The target was a ubiquitin-like domain-containing protein from Actinomycetes, possibly a single domain of it. The site, engaged by an antibody Fv, spanned helical, strand and loop residues.

Target sequence: MATADVQEQEGGDGDKPTRPGHLVVQVHNEDIGGPPFTVDGGPGEKLSKIIEAVYLKLGLEPKPTDRLTCLATGEDVRQYGDMHLRDYASGKCSALVWTFARDTGGARA

Starting Fv: VH: EVQLVQSGAEVKKPGESLKISCKGSGYTFTRYEIGWVRQMPGKGLEWMGIINPFRSKTRYSPSFQGQVTISADKSISTAYLQWSSLKASDTAMYYCARQPVTDSEFDFWGQGTLVTVSS VL: DIQMTQSPSSLSASVGDRVTITCRASQSIIDNLNWYQQKPGKAPKLLIYAAKYLESGVPSRFSGSGSGTDFTLTISSLQPEDFATYYCQQYDTTPWTFGQGTKVEVK

A model of the two together, with the target as the first chain:
Amino acid sequence: MATADVQEQEGGDGDKPTRPGHLVVQVHNEDIGGPPFTVDGGPGEKLSKIIEAVYLKLGLEPKPTDRLTCLATGEDVRQYGDMHLRDYASGKCSALVWTFARDTGGARA
Amino acid sequence: EVQLVQSGAEVKKPGESLKISCKGSGYTFTRYEIGWVRQMPGKGLEWMGIINPFRSKTRYSPSFQGQVTISADKSISTAYLQWSSLKASDTAMYYCARQPVTDSEFDFWGQGTLVTVSS
Amino acid sequence: DIQMTQSPSSLSASVGDRVTITCRASQSIIDNLNWYQQKPGKAPKLLIYAAKYLESGVPSRFSGSGSGTDFTLTISSLQPEDFATYYCQQYDTTPWTFGQGTKVEVK
């Protein structure tokens, strides 16, 4: 009965820290600038799950006109959604640093 | 402290409806998916399905598609498993468990809800 | 669906024994495999993820190995608290599936 009163603990965040074997994707939001945020994931997860988590942290629904690209190569990451994160990291974007832009990004139809 | 607290045991008759709950606390509820796992008496574990509570997107095991409804109310950090018409073969322990959106391991489990369906 | 076959279905062992449990997938799952421990009357507990990595707080006597279709959970020196049922679970392709379990009992 009294347990409802304890739900708001200090920061209350039991989110799992980055685990051994997980890869970390760093995301720079060009629309707002500032320090990047990170998303980590299991090496065997599909990149589409990582992309979903990026949009969760952005607080946005995906739009086809968004730019989400590997910083080093300029390649849109969403074309690789079916790759496992490990394979993507080794073959497509080894530093796992992405950039995101919406309001001005890639307005070419 | 992370907790997944499930609703209490249920004793039901065939044909009755039932909705059991799983309330998460101590973590950011919308950053984790909630899965449901059945364990029939003396048997192993069976994945029933999973919900992303941020987008209310569900996926079901084919064995359970159309047999149960998985839902969530993110405003109260609660996931649900629901039957419209119970069968005796639904007698089992039902666990909820969370998994990070970017991982597919169940890293924290509720205590289980025993559902007994008998004439 | 990917079938996960554990062997043995049960075994008897003494404290201090080396215990090996195997799990075979019906098709390659690369290393997308978890191991769980379940004690009677309790919820399962994650031990190993991605075939070989220990979950935080899990004793180092537990180890996982394998890739492709054949996987192994090893307990290097069985302790009294390790008598339990162990499940493998694949997460390569939905529906996610569990092995049928391996019960480790006191000899």
């Amino acid at each position: 009965m009294a347990t409802a009163d304890v739900q708001e603990q200090e920061g209350g965040d039991g989110d799992k820290p980055t685990r051994p074997g997980h890869l970390v994707v760093q995301v720079h939001n060009e629309d707002i600038g500032g320090p990047p945020f990170t998303v980590d994931g299991g090496p065997g997860e599909k990149l589409s799950k990582i992309i979903e988590a990026v949009y969760l942290k952005l607080g946005l629904e995906p739009k086809p006109t968004d730019r989400l690209t590997c910083l080093a190569t300029g390649e849109d990451v969403r074309q690789y959604g079916d790759m496992h994160l490990r394979d993507y990291a080794s073959g497509k974007c080894s530093a796992l640093v992405w950039t995101f832009a919406r309001d001005t990004g890639g307005a070419r139809a | 402290e992370v907790q997944l607290v499930q609703s209490g045991a249920e004793v039901k008759k065939p044909g009755e409806s039932l909705k059991i709950s799983c309330k998460g606390s101590g973590y950011t509820f919308t950053r984790y998916e909630i899965g449901w796992v059945r364990q029939m008496p003396g048997k192993g574990l069976e994945w029933m399905g999973i919900i992303n509570p941020f987008r209310s997107k569900t996926r079901y095991s084919p064995s359970f598609q159309g047999q149960v409804t998985i839902s969530a109310d993110k405003s109260i950090s609660t996931a649900y498993l629901q039957w419209s018409s119970l069968k005796a073969s639904d007698t089992a322990m039902y666990y909820c468990a969370r998994q990070p959106v970017t991982d597919s391991e169940f890293d924290f489990w509720g205590q289980g809800t025993l559902v007994t369906v008998s004439s | 669906d990917i079938q996960m076959t554990q062997s043995p279905s049960s075994l008897s062992a003494s404290v201090g024994d080396r215990v090996t449990i195997t799990c075979r997938a019906s098709q390659s799952i690369i290393d997308n495999l978890n191991w769980y421990q379940q004690k009677p009357g309790k919820a399962p507990k994650l031990l190993i993820y991605a075939a070989k990595y220990l979950e935080s707080g899990v004793p180092s006597r537990f180890s996982g190995s394998g890739s492709g279709t054949d996987f192994t959970l090893t307990i290097s020196s069985l302790q009294p608290e390790d008598f339990a049922t162990y499940y493998c679970q694949q997460y390569d392709t939905t529906p996610w599936t569990f092995g049928q379990g391996t019960k480790v009992e006191v000899k």

All structures and binding outcomes below were computed; none was measured. Numbering runs sequentially along each chain. Binder residues are marked heavy or light, and unmarked residues belong to the target.

At the start, heavy CDR-H3 lay across D40, G42, E45 and the helix bearing K49. Acidic binder side chains paired with K16, R19, K49 and R86, while aromatic ones rested against P20 and L56.

## Step 1: Light CDR-L1 and CDR-L3

Modelled with the target, light N32D/T94D appeared to bind more strongly than the starting design and became the current lead. Light N32 had rested against G44, whereas the similarly sized aspartate formed a salt bridge with R86, which light I30 now also touched. Light position 94 made no steady contact before or after. The new charge pair was the likelier cause, although neither mutation was tested alone.

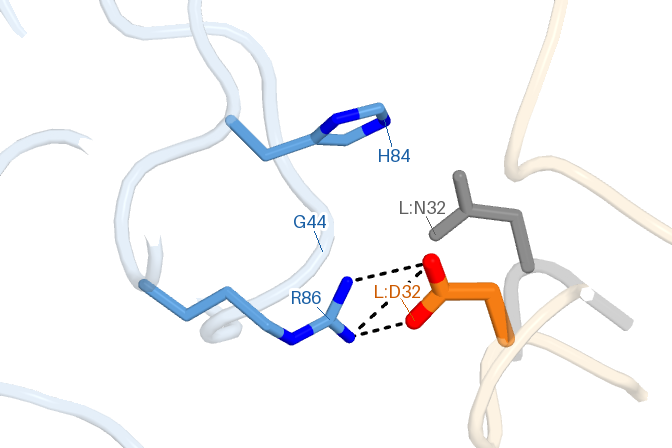
Light N32D near G44, H84 and R86, with the old side chain gray, the new one orange and target residues blue. The close-ups each come from a single predicted structure, whose polar contacts are dashed; the description keeps to bonds found in a majority of the models.

## Step 2: Heavy CDR-H1 and CDR-H3

Predicted binding strength for heavy Y27H/E105Y was level with the current lead, which was retained. Heavy H27 lost the tyrosine's contact with G14. Heavy Y105 still lay against R19 but replaced the salt bridge with a hydrogen bond, suggesting that a neutral polar partner could serve here.

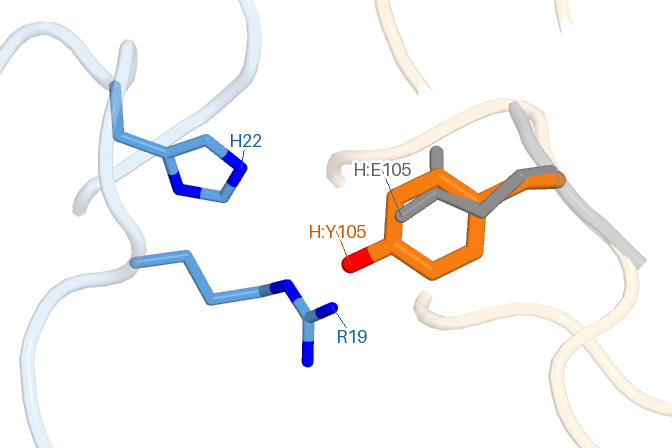
Heavy E105Y beside R19 and H22.

## Step 3: Two aromatic positions

Heavy F54Y/light Y49W was predicted to bind less well and was dropped. Heavy Y54 kept the contact with L56, while light W49 spread from R19 onto P20 and H22. The larger side chains thus touched more of the target, and the contacts did not clearly explain the decline.

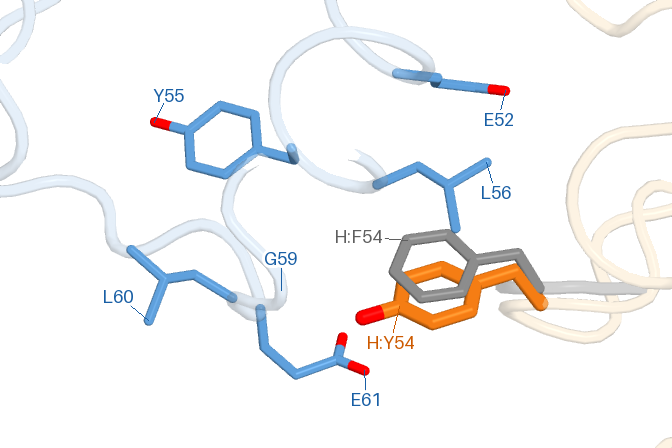
Heavy F54Y among E52, Y55, L56 and E61.

## Step 4: Heavy positions near K49

The effect of heavy E33Y/P100I was a far looser predicted hold, and the pair was discarded. Heavy E33 had formed a salt bridge with K49, which heavy P100 only grazed. The variant could not be placed reliably on the target. Losing the charge, or the proline's restraint on loop shape, could have been responsible.

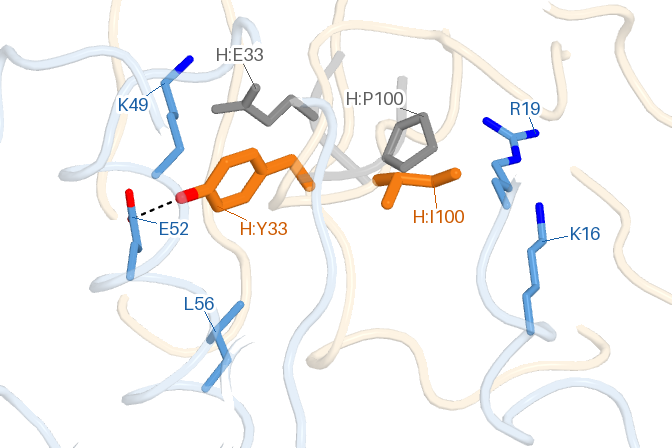
Heavy E33Y/P100I with R19, K49 and E52.

## Step 5: Two glutamates

Introducing heavy R31E/light Y53E left computed binding essentially unchanged, so the current lead stood. Heavy position 31 exchanged a salt bridge with D15 for contact with L56, and light E53 still lay against P20. Heavy D103 gained a salt bridge with R19, possibly offsetting the one lost.

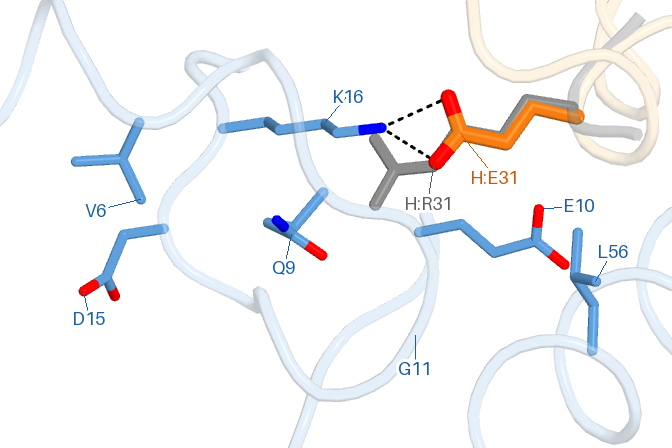
Heavy R31E with D15, K16 and L56.

## Step 6: Heavy CDR-H3 and light CDR-L3

Heavy E105D/light P95N was expected to bind more tightly and became the current lead. The shorter heavy D105 kept the salt bridge with R19, heavy D103 also paired with that arginine and no longer crowded E45, and heavy T102 met G41. Light position 95 remained without steady contact. Better seating of heavy CDR-H3 was plausible, though an indirect effect of removing the proline could not be excluded.

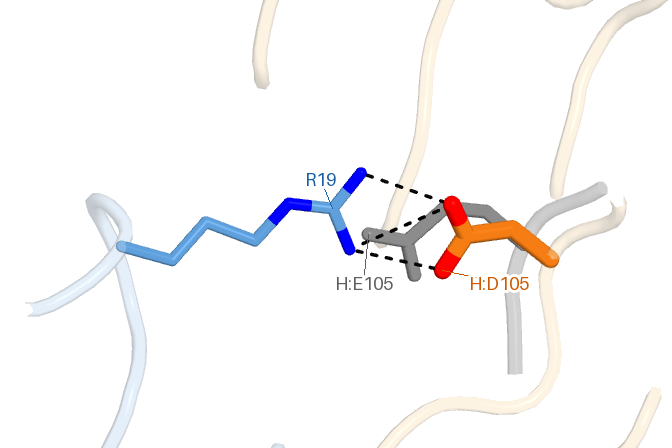
Heavy E105D beside R19.

## Step 7: Two interface aspartates

In the modelled complex, heavy D103T/light D32E seemed a weaker binder and was set aside. Heavy T103 hydrogen-bonded to R19 but lost the aspartate's salt bridge and its bonds to H22 and K49. Light E32 kept its pairing with R86 and added contacts with G44 and H84, while light I30 left R86. The losses pointed mainly, though not conclusively, to the heavy mutation.

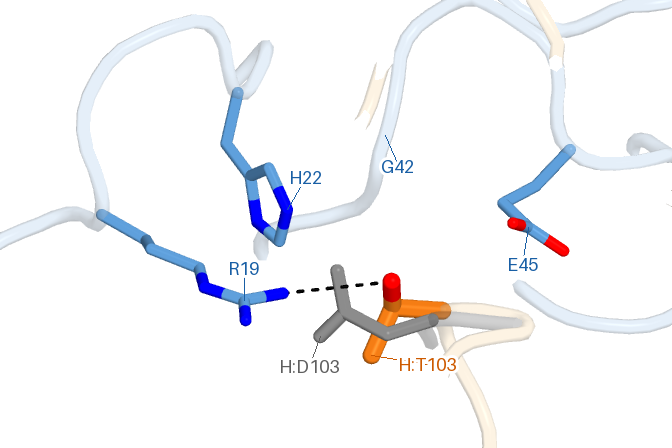
Heavy D103T among R19, H22, G42 and E45.

## Step 8: Acids near R19 and R86

Computed affinity for heavy D105Q/light D31E roughly matched the current lead, and neither mutation was kept. Heavy Q105 only brushed R19, and light E31 lost a marginal contact with R86. The salt bridge from heavy D105 appeared dispensable, perhaps because other acids still engaged R19.

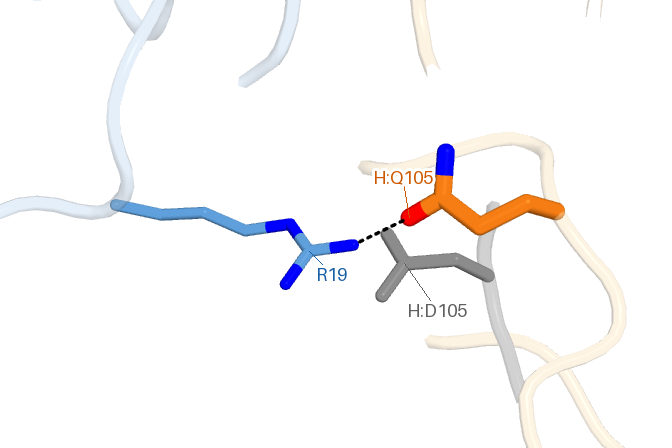
Heavy D105Q beside R19.

## Step 9: The first CDR of each chain

For heavy G26N/light D32S, the prediction was poorer binding, and the current lead stayed. Heavy position 26 had no steady contact in either form. Light S32 gave up the salt bridge and only skimmed G44 and R86. Light D92 picked up R86 and H84, but apparently did not compensate.

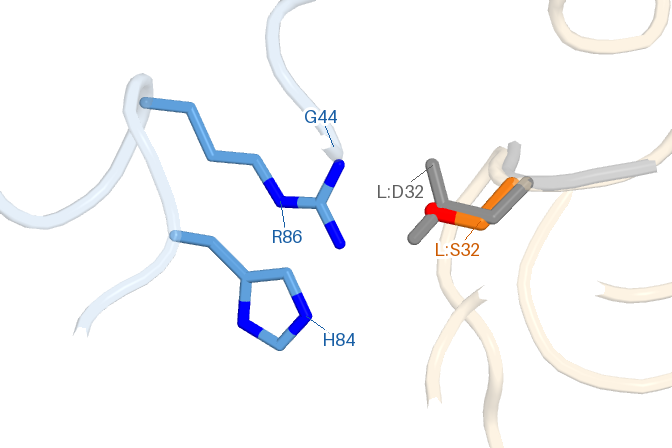
Light D32S near G44, H84 and R86.

## Step 10: Within heavy CDR-H3

Heavy V101Q/S104W greatly loosened the predicted hold and was discarded. Heavy V101 had sat against A53 and L56, and heavy S104 had hydrogen-bonded to E45 and K49. No dependable bound structure emerged. Tryptophan may have been too bulky for the serine's polar niche, and glutamine may have suited the helix poorly.

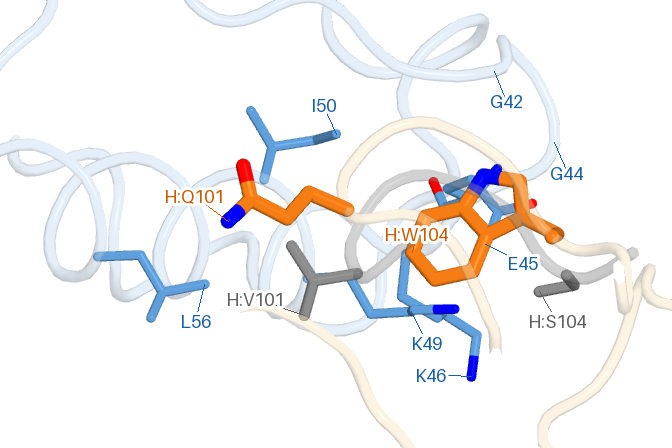
Heavy V101Q/S104W laid onto the earlier design's pose, with E45, K49 and L56.

## Step 11: Light CDR-L2

When light Y53F/E55T was introduced, modelled binding hardly moved, and the pair was not adopted. Light F53 covered P20 and G21 as tyrosine had, while light T55 lost the salt bridge with R19. Neither the tyrosine hydroxyl nor that charge seemed essential.

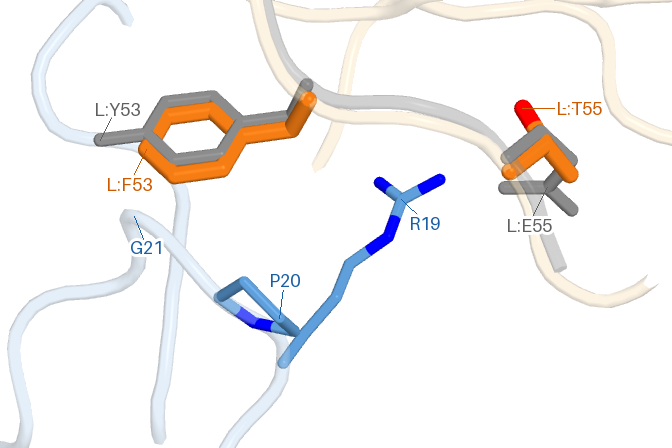
Light Y53F/E55T beside R19, P20 and G21.

## Step 12: Two light-chain tyrosines

Light Y49E/Y91K was predicted to bind far more loosely and was dropped. Light E49 gained a salt bridge with R19 but lost the hydrogen bond to the P20 backbone. Light K91 formed no pair with E45, which the tyrosine had grazed. Heavy T102 lost contacts along D40, G41 and G42, and heavy D103 approached the like charges of D40 and E45, suggesting that the mutations unsettled heavy CDR-H3.

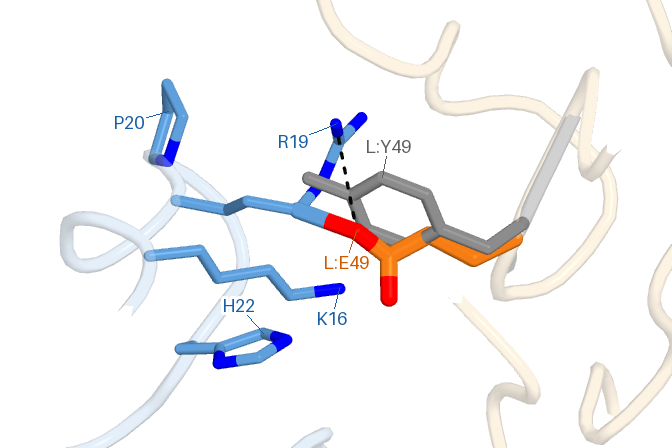
Light Y49E among K16, R19, P20 and H22.

## Step 13: Heavy positions facing the helix

Modelled in complex, heavy N52D/V101I appeared to be a stronger binder and became the current lead. Heavy D52 traded a hydrogen bond to E52 for a salt bridge with K49, despite staying near that glutamate. Heavy I101 lay along K49 and E52, where valine had touched A53 and L56, and heavy F54 also met E52. Charge pairing and a larger nonpolar surface may both have helped.

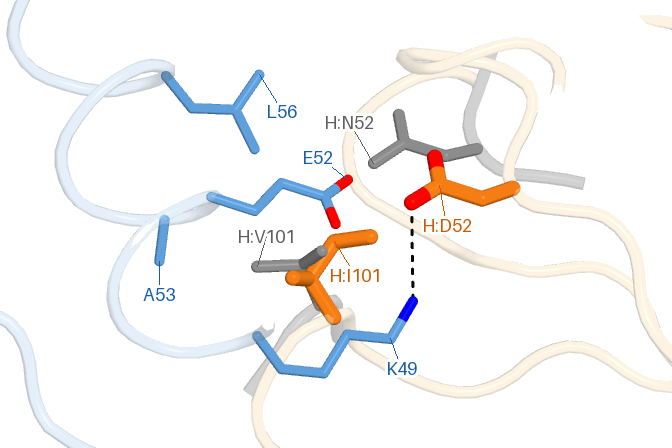
Heavy N52D/V101I with K49, E52, A53 and L56.

## Step 14: The aspartates facing R19

Predicted binding strength for heavy D103V/D105G fell below the current lead, which was retained. Both salt bridges to R19 disappeared, along with the hydrogen bond to H22. Heavy V103 merely rested against R19, and heavy G105 had no steady contact. Together with steps 7 and 8, this suggested that heavy D103 was the more important acid.

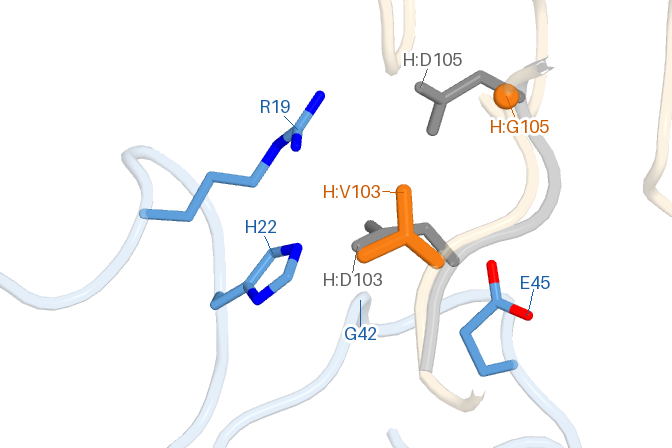
Heavy D103V/D105G near R19, H22, G42 and E45.

## Step 15: Heavy CDR-H1

Heavy T30I/R31N brought essentially no change in expected binding and was not kept. Heavy I30 made fuller contact with L56 than threonine had, and heavy N31 grazed it where arginine had lacked a steady partner. Extra contact here apparently added little.

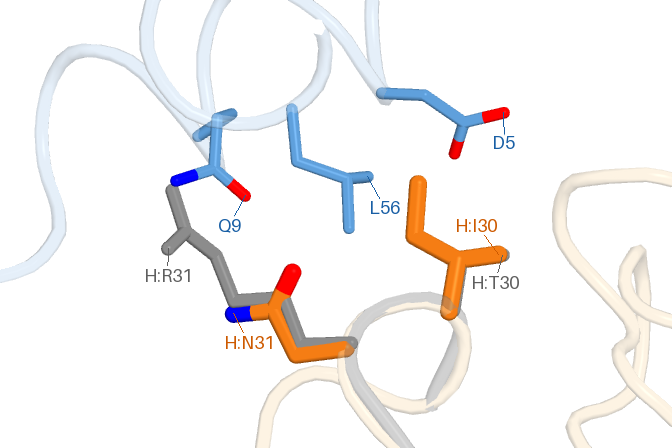
Heavy T30I/R31N with D5, Q9 and L56, the old binder laid onto the new pose.

## Step 16: Heavy CDR-H1 and light CDR-L1

With heavy R31N/light I30Y, the computed hold was neither tighter nor looser, so the current lead stood. Heavy N31 again brushed L56. Light Y30 lay against R86 as isoleucine had, implying that either an aliphatic or an aromatic side chain could flank this arginine.

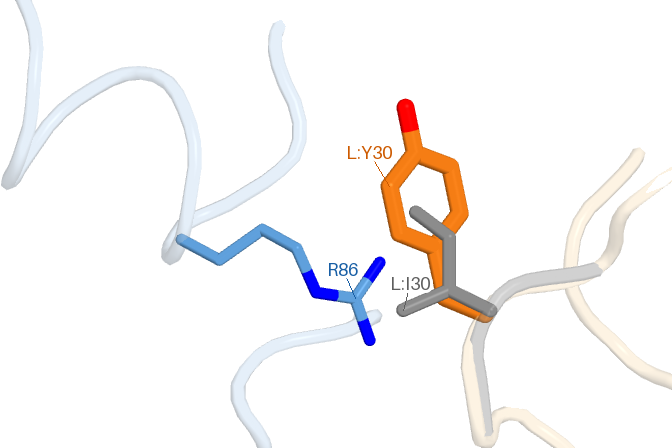
Light I30Y beside R86.

## Step 17: Aspartates in light CDR-L2

Introducing light Y53D/E55D weakened predicted binding, and the pair was dropped. Light D55 paired with K16 as well as R19, but light D53 lost most of the ring's contact with P20 and G21, and light Y49 lost its bond to the P20 backbone. Because glutamate at light position 53 had kept contact with P20 and been tolerated, poorer coverage was a likelier cause than charge alone.

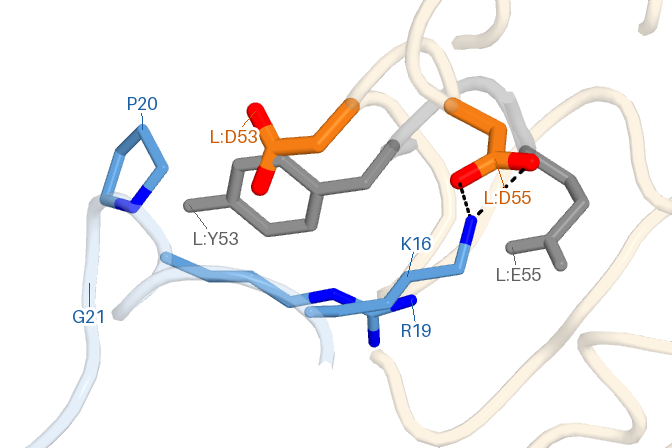
Light Y53D/E55D among K16, R19, P20 and G21.

## Step 18: Light positions near H84 and R86

Light I30Y/D92Y was predicted to bind on par with the current lead and was not adopted. Light Y30 preserved contact with R86, and light Y92 settled against H84, which aspartate had only grazed. Light D31 lost its salt bridge with R86, possibly cancelling any gain.

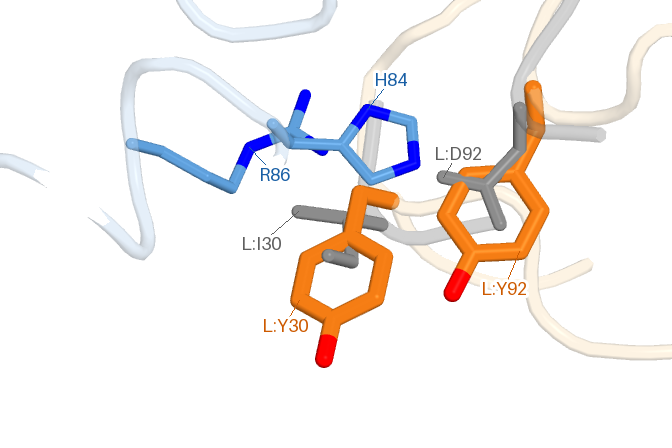
Light I30Y/D92Y beside H84 and R86.

## The resulting design

The best design was that of step 13, carrying heavy N52D/V101I/E105D and light N32D/T94D/P95N. It was predicted to bind far better than the start, with a confidently modelled interface in which light D94 also paired with K46.

Final Fv: VH: EVQLVQSGAEVKKPGESLKISCKGSGYTFTRYEIGWVRQMPGKGLEWMGIIDPFRSKTRYSPSFQGQVTISADKSISTAYLQWSSLKASDTAMYYCARQPITDSDFDFWGQGTLVTVSS VL: DIQMTQSPSSLSASVGDRVTITCRASQSIIDDLNWYQQKPGKAPKLLIYAAKYLESGVPSRFSGSGSGTDFTLTISSLQPEDFATYYCQQYDTDNWTFGQGTKVEVK

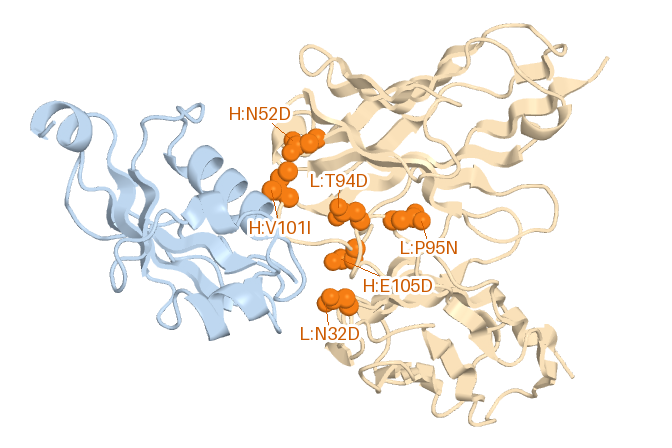
The final complex, with the target pale blue, the binder pale orange and side chains that differ from the start as orange spheres.

The predictions favored acids facing the target's basic residues: heavy E33 and heavy D52 at K49, light D32 at R86, and heavy D103 at R19, supported by the more replaceable heavy D105 and light E55. In heavy CDR-H3 they favored nonpolar heavy I101 against the helix, with small, hydrogen-bonding heavy T102 and heavy S104 along D40, G42 and E45. At P20, they favored light Y49 and a side chain at light position 53 long enough to maintain contact.

Because mutations came in pairs, these assignments remained inferences. The predictions argued against removing the principal acids, putting bulk at heavy position 104, enlarging heavy F54 and light Y49 together, or replacing light Y49 and light Y91 with charged residues, even where a new salt bridge formed.